Q: The target is the iron-chelate-transporting ATPase from Thiomicrospira.

Target sequence: MVISVENFNLTLDGTAVLCEITVEIKAGELFVILGPNGAGKSSLLKVLAGEFEAYKSAVEFHGRPLSSYSPRELAQLRAVMPQAVHLDFPFLVEEVVSMAVLHANKAESQQRVAEALALFDVSHLAHRNYLTLSGGEQQRVQLARVVAQILHVAQQAKQSGGLPPLLLLDECTSSLDLAHQQQVFQVLRRMARDYGMSVIAVLHDLNLASQYADRALLLSEGKTYQQGQVHQVLTQQTIEAVYQTPVDIIDRPGAWPIIVPR

Starting minibinder: SSFLKELEKVAKGLGYKEPALFVLNKNKDIVKKDNSQEMMVKLVKDIHGFLMPEDQQKLLKDVKKIKDFDFEKFMKALQ

Here is the predicted structure of the unmutated complex.
Amino acid sequence: MVISVENFNLTLDGTAVLCEITVEIKAGELFVILGPNGAGKSSLLKVLAGEFEAYKSAVEFHGRPLSSYSPRELAQLRAVMPQAVHLDFPFLVEEVVSMAVLHANKAESQQRVAEALALFDVSHLAHRNYLTLSGGEQQRVQLARVVAQILHVAQQAKQSGGLPPLLLLDECTSSLDLAHQQQVFQVLRRMARDYGMSVIAVLHDLNLASQYADRALLLSEGKTYQQGQVHQVLTQQTIEAVYQTPVDIIDRPGAWPIIVPR
Amino acid sequence: SSFLKELEKVAKGLGYKEPALFVLNKNKDIVKKDNSQEMMVKLVKDIHGFLMPEDQQKLLKDVKKIKDFDFEKFMKALQ
Repeated sequence: MVISVENFNLTLDGTAVLCEITVEIKAGELFVILGPNGAGKSSLLKVLAGEFEAYKSAVEFHGRPLSSYSPRELAQLRAVMPQAVHLDFPFLVEEVVSMAVLHANKAESQQRVAEALALFDVSHLAHRNYLTLSGGEQQRVQLARVVAQILHVAQQAKQSGGLPPLLLLDECTSSLDLAHQQQVFQVLRRMARDYGMSVIAVLHDLNLASQYADRALLLSEGKTYQQGQVHQVLTQQTIEAVYQTPVDIIDRPGAWPIIVPR
Repeated sequence: SSFLKELEKVAKGLGYKEPALFVLNKNKDIVKKDNSQEMMVKLVKDIHGFLMPEDQQKLLKDVKKIKDFDFEKFMKALQ
């Protein structure tokens, strides 16, 4: 088990945001957090990321409370892509990605940056001003940045038996076309399979979840509606109840079910 | 020296290596002129946004000491 909370409650400014949440994420698992807007998805991701200082001791990470980790230890074992990243300074793309490898020497940084840019098909943008990129290009650069932070650790853990890292992603494909969404999730699944890296992603796209996730948590109004194997979570009944919209589930032999609005 | 040299010292204190500071050397035109405080604020704000909360606190403490940096304008930009 890589990261977990048990019977967890979050209150922000006197408002209950998460109620009685229990979740456990395993090594090599692509886990998705689903639910309508306002269900608490991004808040749960922030809890697991350790962004709420007062709640860090409630999060178990690799057998230790998050509160027991130094910032440097956490930066080496997990990376977080938030829902929105807004930059004002005209960084080059390679400079944005290099911000994730700040502790590496120059040669190592250049190598890790180049590798990460290649993974997300943005090597050709390396010398562009980040601010001139499309939303989809910016999103792929931000994915490269967060992967660059932990890729070396993932490779070392596979070779030496160290702790596999964790990747936390908040709506990481919302600006991407279909082909790039597929490419991103294919990369993420491969990293999970090849390096034992765990991925927790907040998603809105139920079909990406159906295709790529191992397990899911469906949130509604700050509470667990259902969790488990993704196709046990994504049913006509659960989707219609939580999203309040009619759907059909199209089963396909040898492939993932497709969810269509009706 | 300059704001850029002081910011480099701050970044090194956070454990940063040279790659993050190359943009300052390549963007000499940014320093040339009228809105240099505005550009300095944008740079520090974006660096702040890349950091974990604990490193964010250390950054705030250290950049406050930089003589040629409008810390008050920077703090407003963080709001």

None of these binders has been made or tested, so all structures and binding effects are predictions.

How does the first round go, with D46R in the binder's third helix?

A: The calculation strongly disfavors it. Binder D46 lies against target L87 and F91 and hydrogen-bonds to the backbone of D88 and F89, despite D88's matching charge. Arginine yields no reliable pose, plausibly because a long, positive side chain cannot replace a compact hydrogen-bond acceptor.

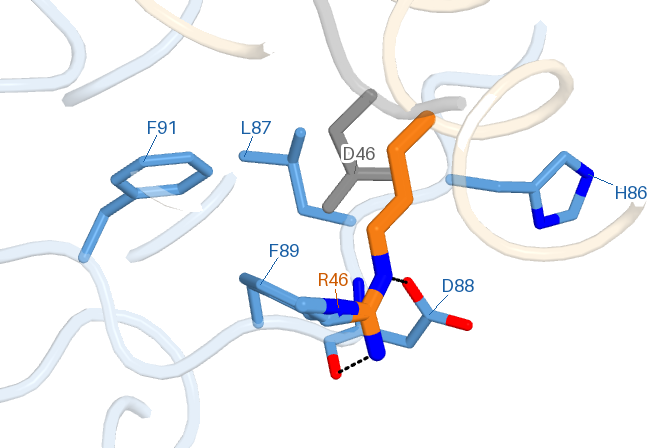
D46R near target H86, L87, D88, F89 and F91, with the old side chain gray, the new one orange and target residues blue. The close-ups each come from a single predicted structure, whose polar contacts are dashed; the description keeps to bonds found in a majority of the models.

Q: What about a small polar residue there, D46S?

A: It comes out far behind in the prediction. Serine touches target F91 but loses the backbone hydrogen bonds, and new contacts from binder P19, V23 and K26 do not compensate.

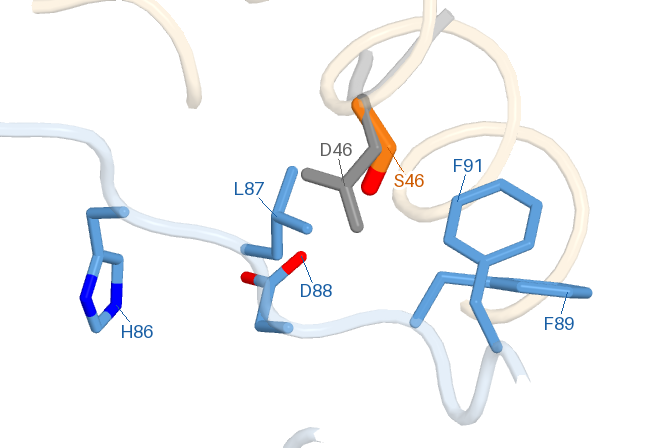
D46S beside target H86 through F89 and F91.

Q: And D46L?

A: This too is heavily disfavored, with no dependable pose. Leucine is roughly aspartate's shape, but its side chain cannot hydrogen-bond, which suggests that filling the space beside this target loop is insufficient.

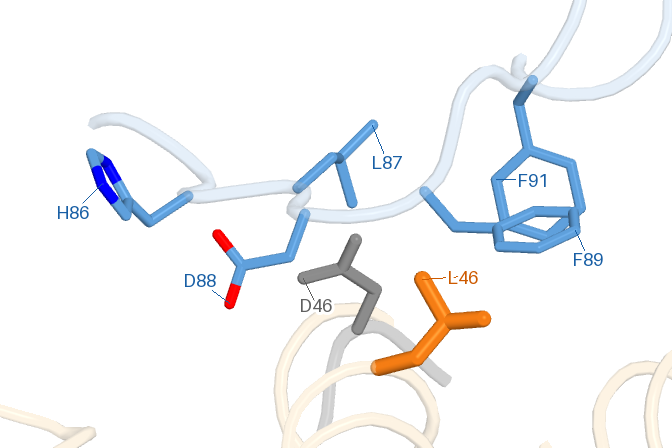
D46L with target L87, D88, F89 and F91.

Q: What does L43S do, a turn earlier in that helix?

A: The prediction puts it far behind. Binder L43 rests against target F89 and F91, whereas serine reaches only F89. The pose shifts, and binder D46 also loses F91. A small polar residue probably gives this region too little hydrophobic support.

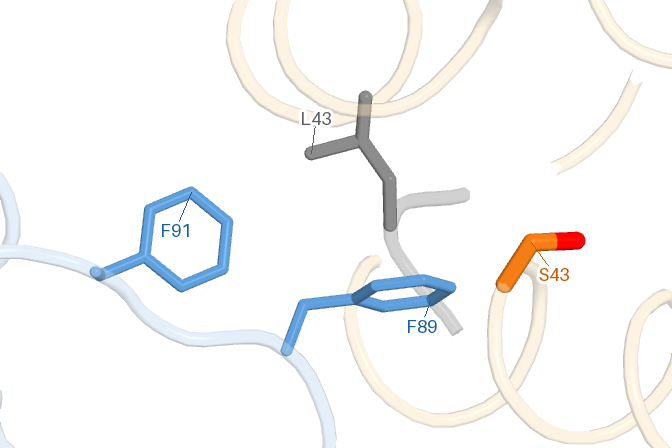
L43S beside target F89 and F91.

Q: How does I47N fare, also in the third helix?

A: It is disfavored by a wide margin. Isoleucine contacts target M99, while the asparagine variant cannot be placed with confidence. Putting a polar amide in nonpolar surroundings is a likely cost.

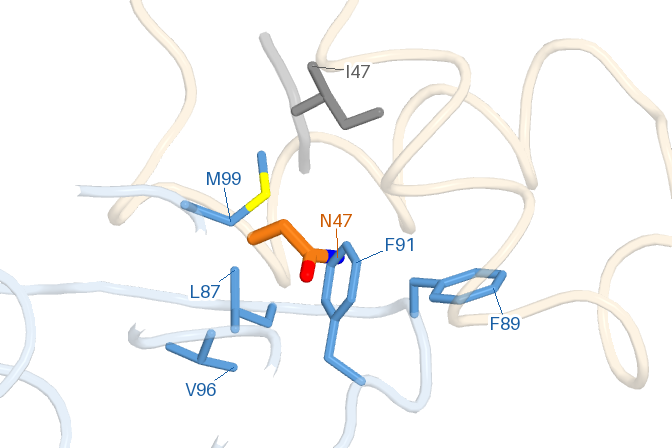
I47N laid onto the earlier design's pose, with target L87, F89, F91, V96 and M99.

Q: Back at binder position 43, what about L43P?

A: It falls far behind in the calculation. Leucine's contacts with target F89 and F91 give way to an uncertain pose. Proline lacks a backbone amide hydrogen and may distort the helix carrying binder D46.

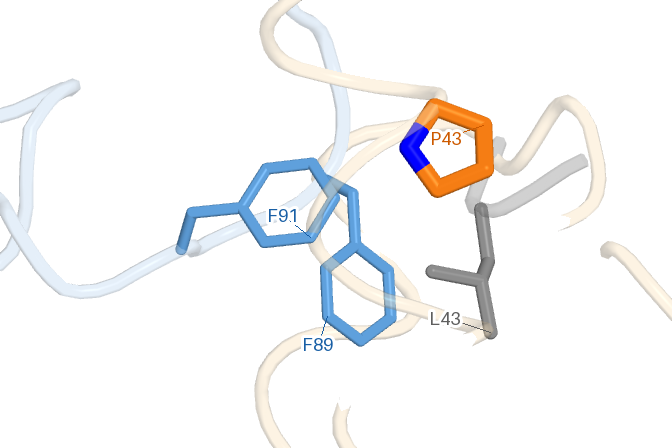
L43P overlaid on the earlier design's pose, near target F89 and F91.

Q: What happens with K17V in the second helix?

A: The prediction is about level. Lysine makes a backbone-to-backbone hydrogen bond with target L102 and touches H103 and A104. Valine keeps no stable contact, while binder F22 gains target E94 and E95, so the losses seem either minor or offset.

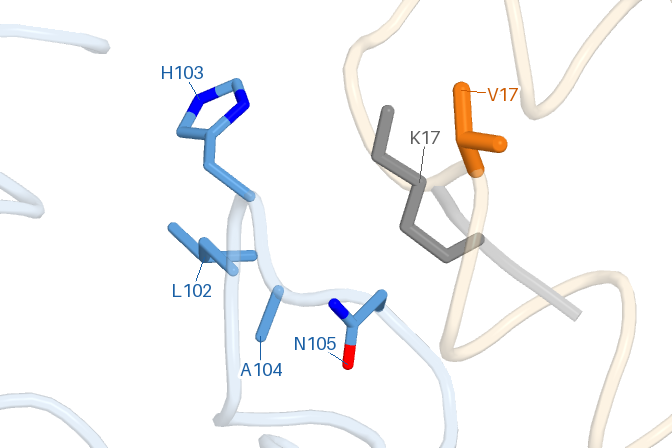
K17V with target L102, H103, A104 and N105.

Q: And I47M?

A: The calculation has no real preference, although methionine loses the steady contact with target M99. Set beside I47N, this suggests that hydrophobic character matters more here than that particular contact.

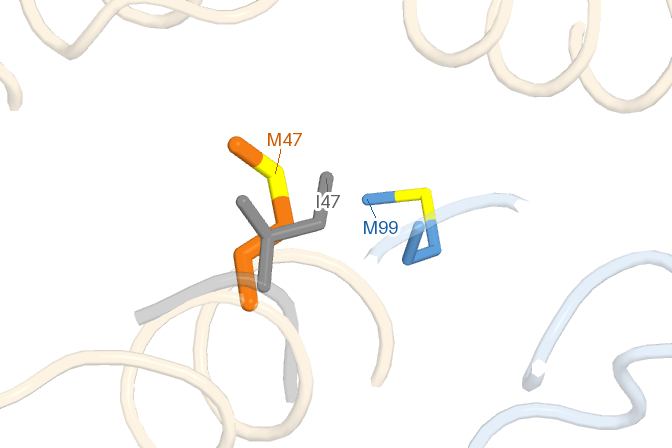
I47M near target M99.

Q: What does V23W do in the second helix?

A: It leaves the prediction essentially unchanged. Valine touches target E95, and the larger tryptophan adds M99 without evident benefit. The starting design remains the template, the base for the next substitution.

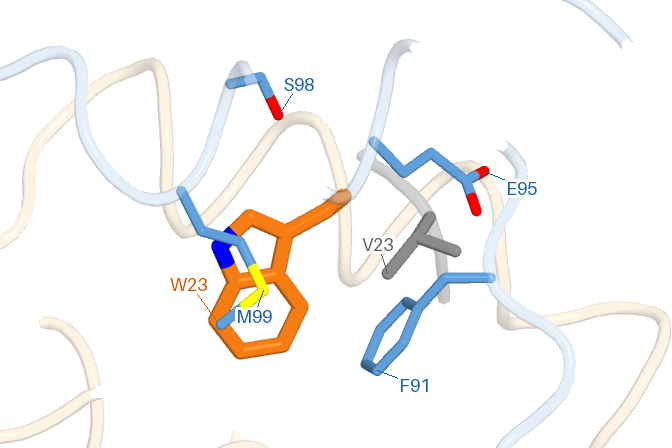
V23W with target F91, E95, S98 and M99, the old binder laid onto the new pose.

Q: How about G15P, in the loop before that helix?

A: It comes out ahead in the prediction and becomes the template. Glycine's backbone hydrogen bond to target H103 is replaced by proline resting against target P71. The pose shifts: binder Y16 gains target R72, A75 and a hydrogen bond to H103, while binder L43 and D46 lose target F91. Proline may help both by stiffening the loop and by offering a nonpolar surface.

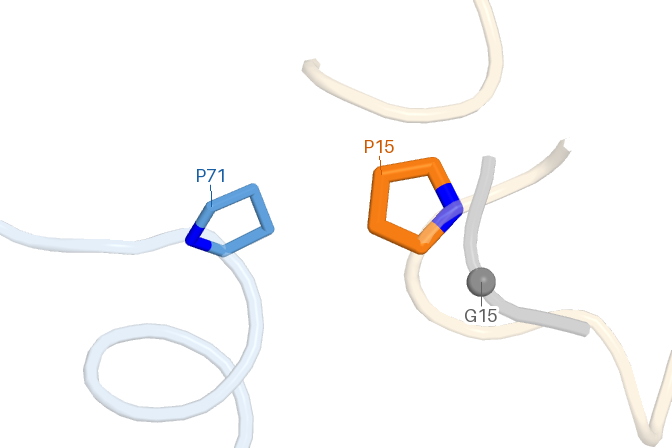
G15P beside target P71, the old binder laid onto the new pose.

Q: What follows from E54D in the fourth helix?

A: The calculation disfavors it. In the template, glutamate touches target P71 and forms salt bridges with K56 and R78. Aspartate keeps P71 and K56 but loses R78, probably because it is one carbon shorter. Reach appears to matter as well as charge.

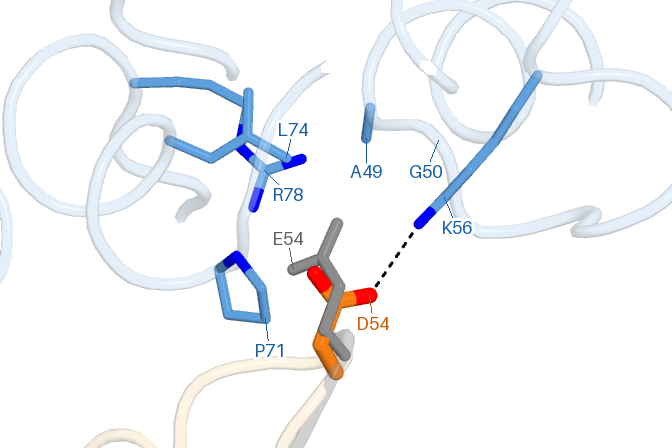
E54D with target K56, P71, L74 and R78.

Q: And Y16N, next to the new proline?

A: This substitution is favored and joins G15P in the template. Tyrosine contacts target R72, A75 and L102 and hydrogen-bonds to H103. Asparagine keeps R72 and L102 and bonds instead to the backbone of target P71. Its short amide may secure the loop where binder P15 already sits.

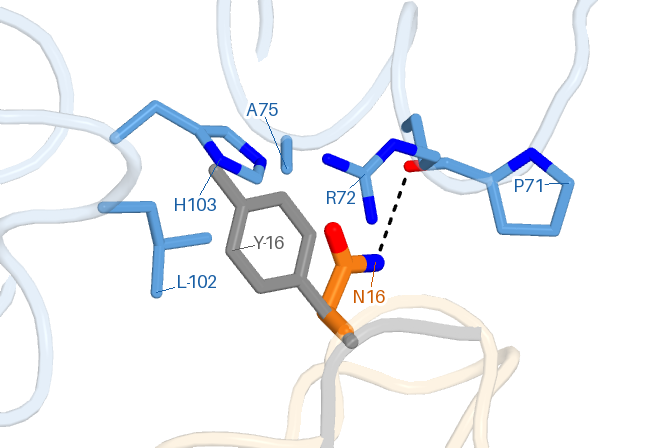
Y16N among target P71, R72, A75, L102 and H103.

Q: How does the pair L43I+D46I do?

A: It lands far behind the template in the prediction. Binder position 43 still touches target F89. I46 meets target F89 and F91 but lacks the backbone hydrogen bonds, and binder K45 loses its bonds to target H86 and D88. Earlier rounds make aspartate's removal the likely cause, though L43I is never assessed alone.

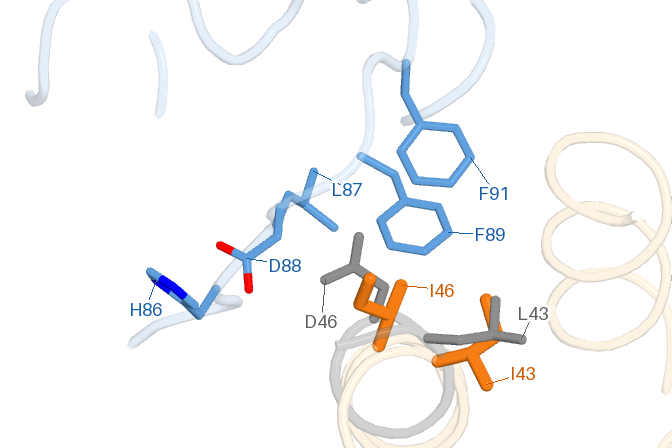
L43I+D46I with target H86, L87, D88, F89 and F91.

Q: What about F22R+N27W, both in the second helix?

A: The calculation favors the pair, and both enter the template. Binder F22 lies against target F91, E95 and M99; arginine keeps M99 and hydrogen-bonds to the backbone of S98. At position 27, asparagine touches target F89, while tryptophan covers D88 too. Binder K26 also gains F89, as binder M39, K42 and L43 lose it. The new hydrogen bond and the broad ring could each help, but their contributions cannot be separated.

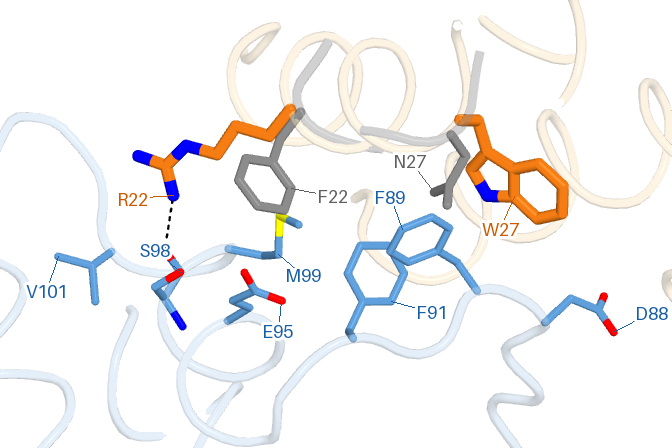
F22R+N27W with target D88, F89, F91, E95, S98 and M99.

Q: And W27M+M52D?

A: Together they come out behind in the prediction. M27 keeps target F89 but loses D88. In the loop after the third helix, binder M52 touches target L74 and A75; aspartate drops L74 and hydrogen-bonds to Q149. Reduced nonpolar surface at either position could be responsible. The template keeps W27 and M52.

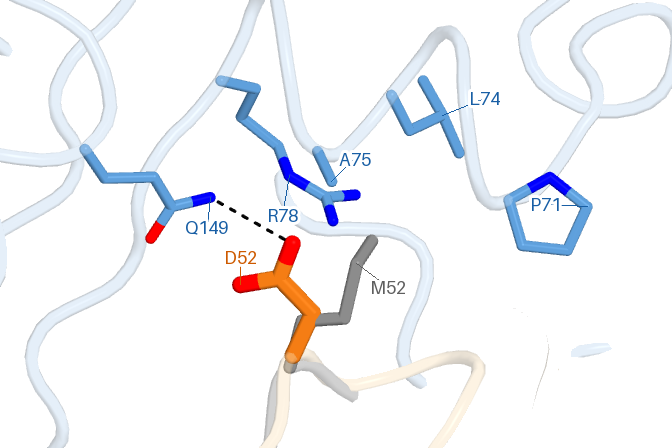
M52D near target P71, L74, A75, R78 and Q149.

Q: What does K26D+D46F give?

A: It is strongly disfavored, and no trustworthy pose emerges. Binder K26 lies along target F89 and F91 and forms a salt bridge with E95, which aspartate would be expected to repel. Phenylalanine cannot supply binder D46's hydrogen bonds. Either substitution, or both, may contribute.

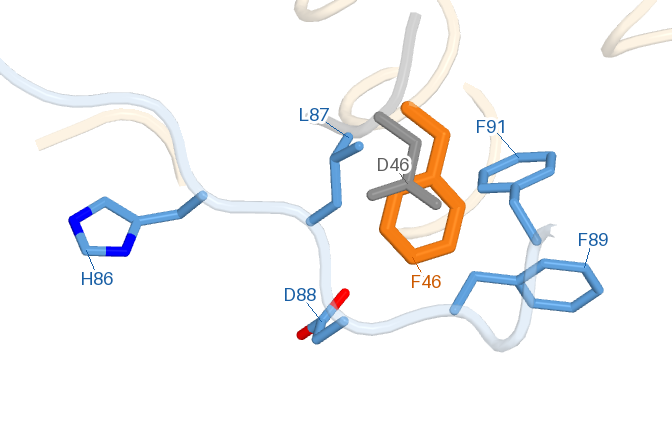
D46F beside target H86, L87, D88, F89 and F91.

Q: How does the charge reversal R22E fare?

A: It roughly ties in the prediction, so the template stays. Glutamate retains target M99 but loses the bond to S98's backbone, while binder K45 gains a hydrogen bond to target H86. Arginine's charge and hydrogen bond therefore seem dispensable.

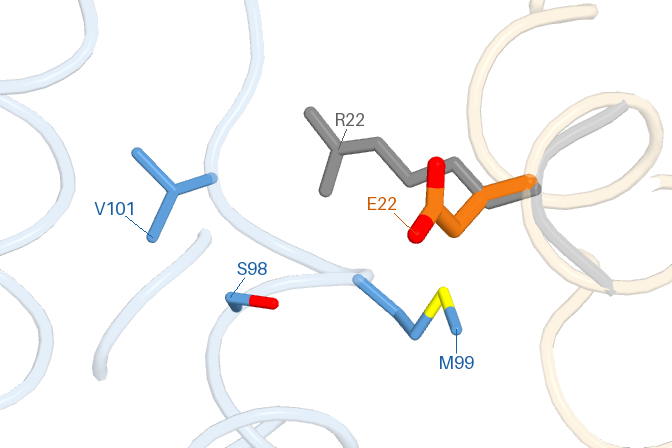
R22E with target S98, M99 and V101.

Q: Which design leads overall?

A: The one carrying G15P+Y16N+F22R+N27W comes out far ahead of the start in the prediction, with a confidently modelled interface.

Its sequence: SSFLKELEKVAKGLPNKEPALRVLNKWKDIVKKDNSQEMMVKLVKDIHGFLMPEDQQKLLKDVKKIKDFDFEKFMKALQ

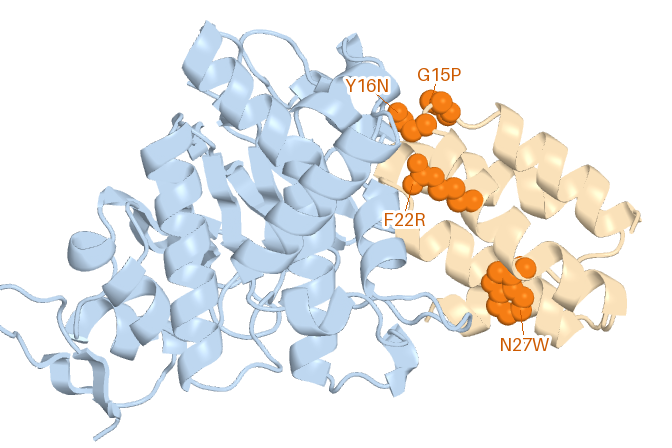
The whole final complex, target pale blue and binder pale orange, with side chains that differ from the start as orange spheres.

Q: What does this target want from a binder?

A: Above all, the predictions favor aspartate at binder position 46, hydrogen-bonded to the backbone of target D88 and F89. Around it they favor covering the target's hydrophobic patch: binder K26, W27 and I30 meet F89, while binder V23 and F50 meet F91 and M99, although I30 and F50 are never varied. Binder K26 and K45 add salt bridges to target E95 and D88, respectively.

Near target P71, the calculation prefers proline at binder position 15, a short amide at 16, and a glutamate at 54 long enough to reach both target K56 and R78. Binder positions 17, 22 and 23 appear more tolerant.

The predictions argue against replacing binder D46, shortening E54, putting serine or proline at 43, or combining W27M with M52D. At position 47, they accept a hydrophobic isoleucine or methionine and strongly disfavor polar asparagine.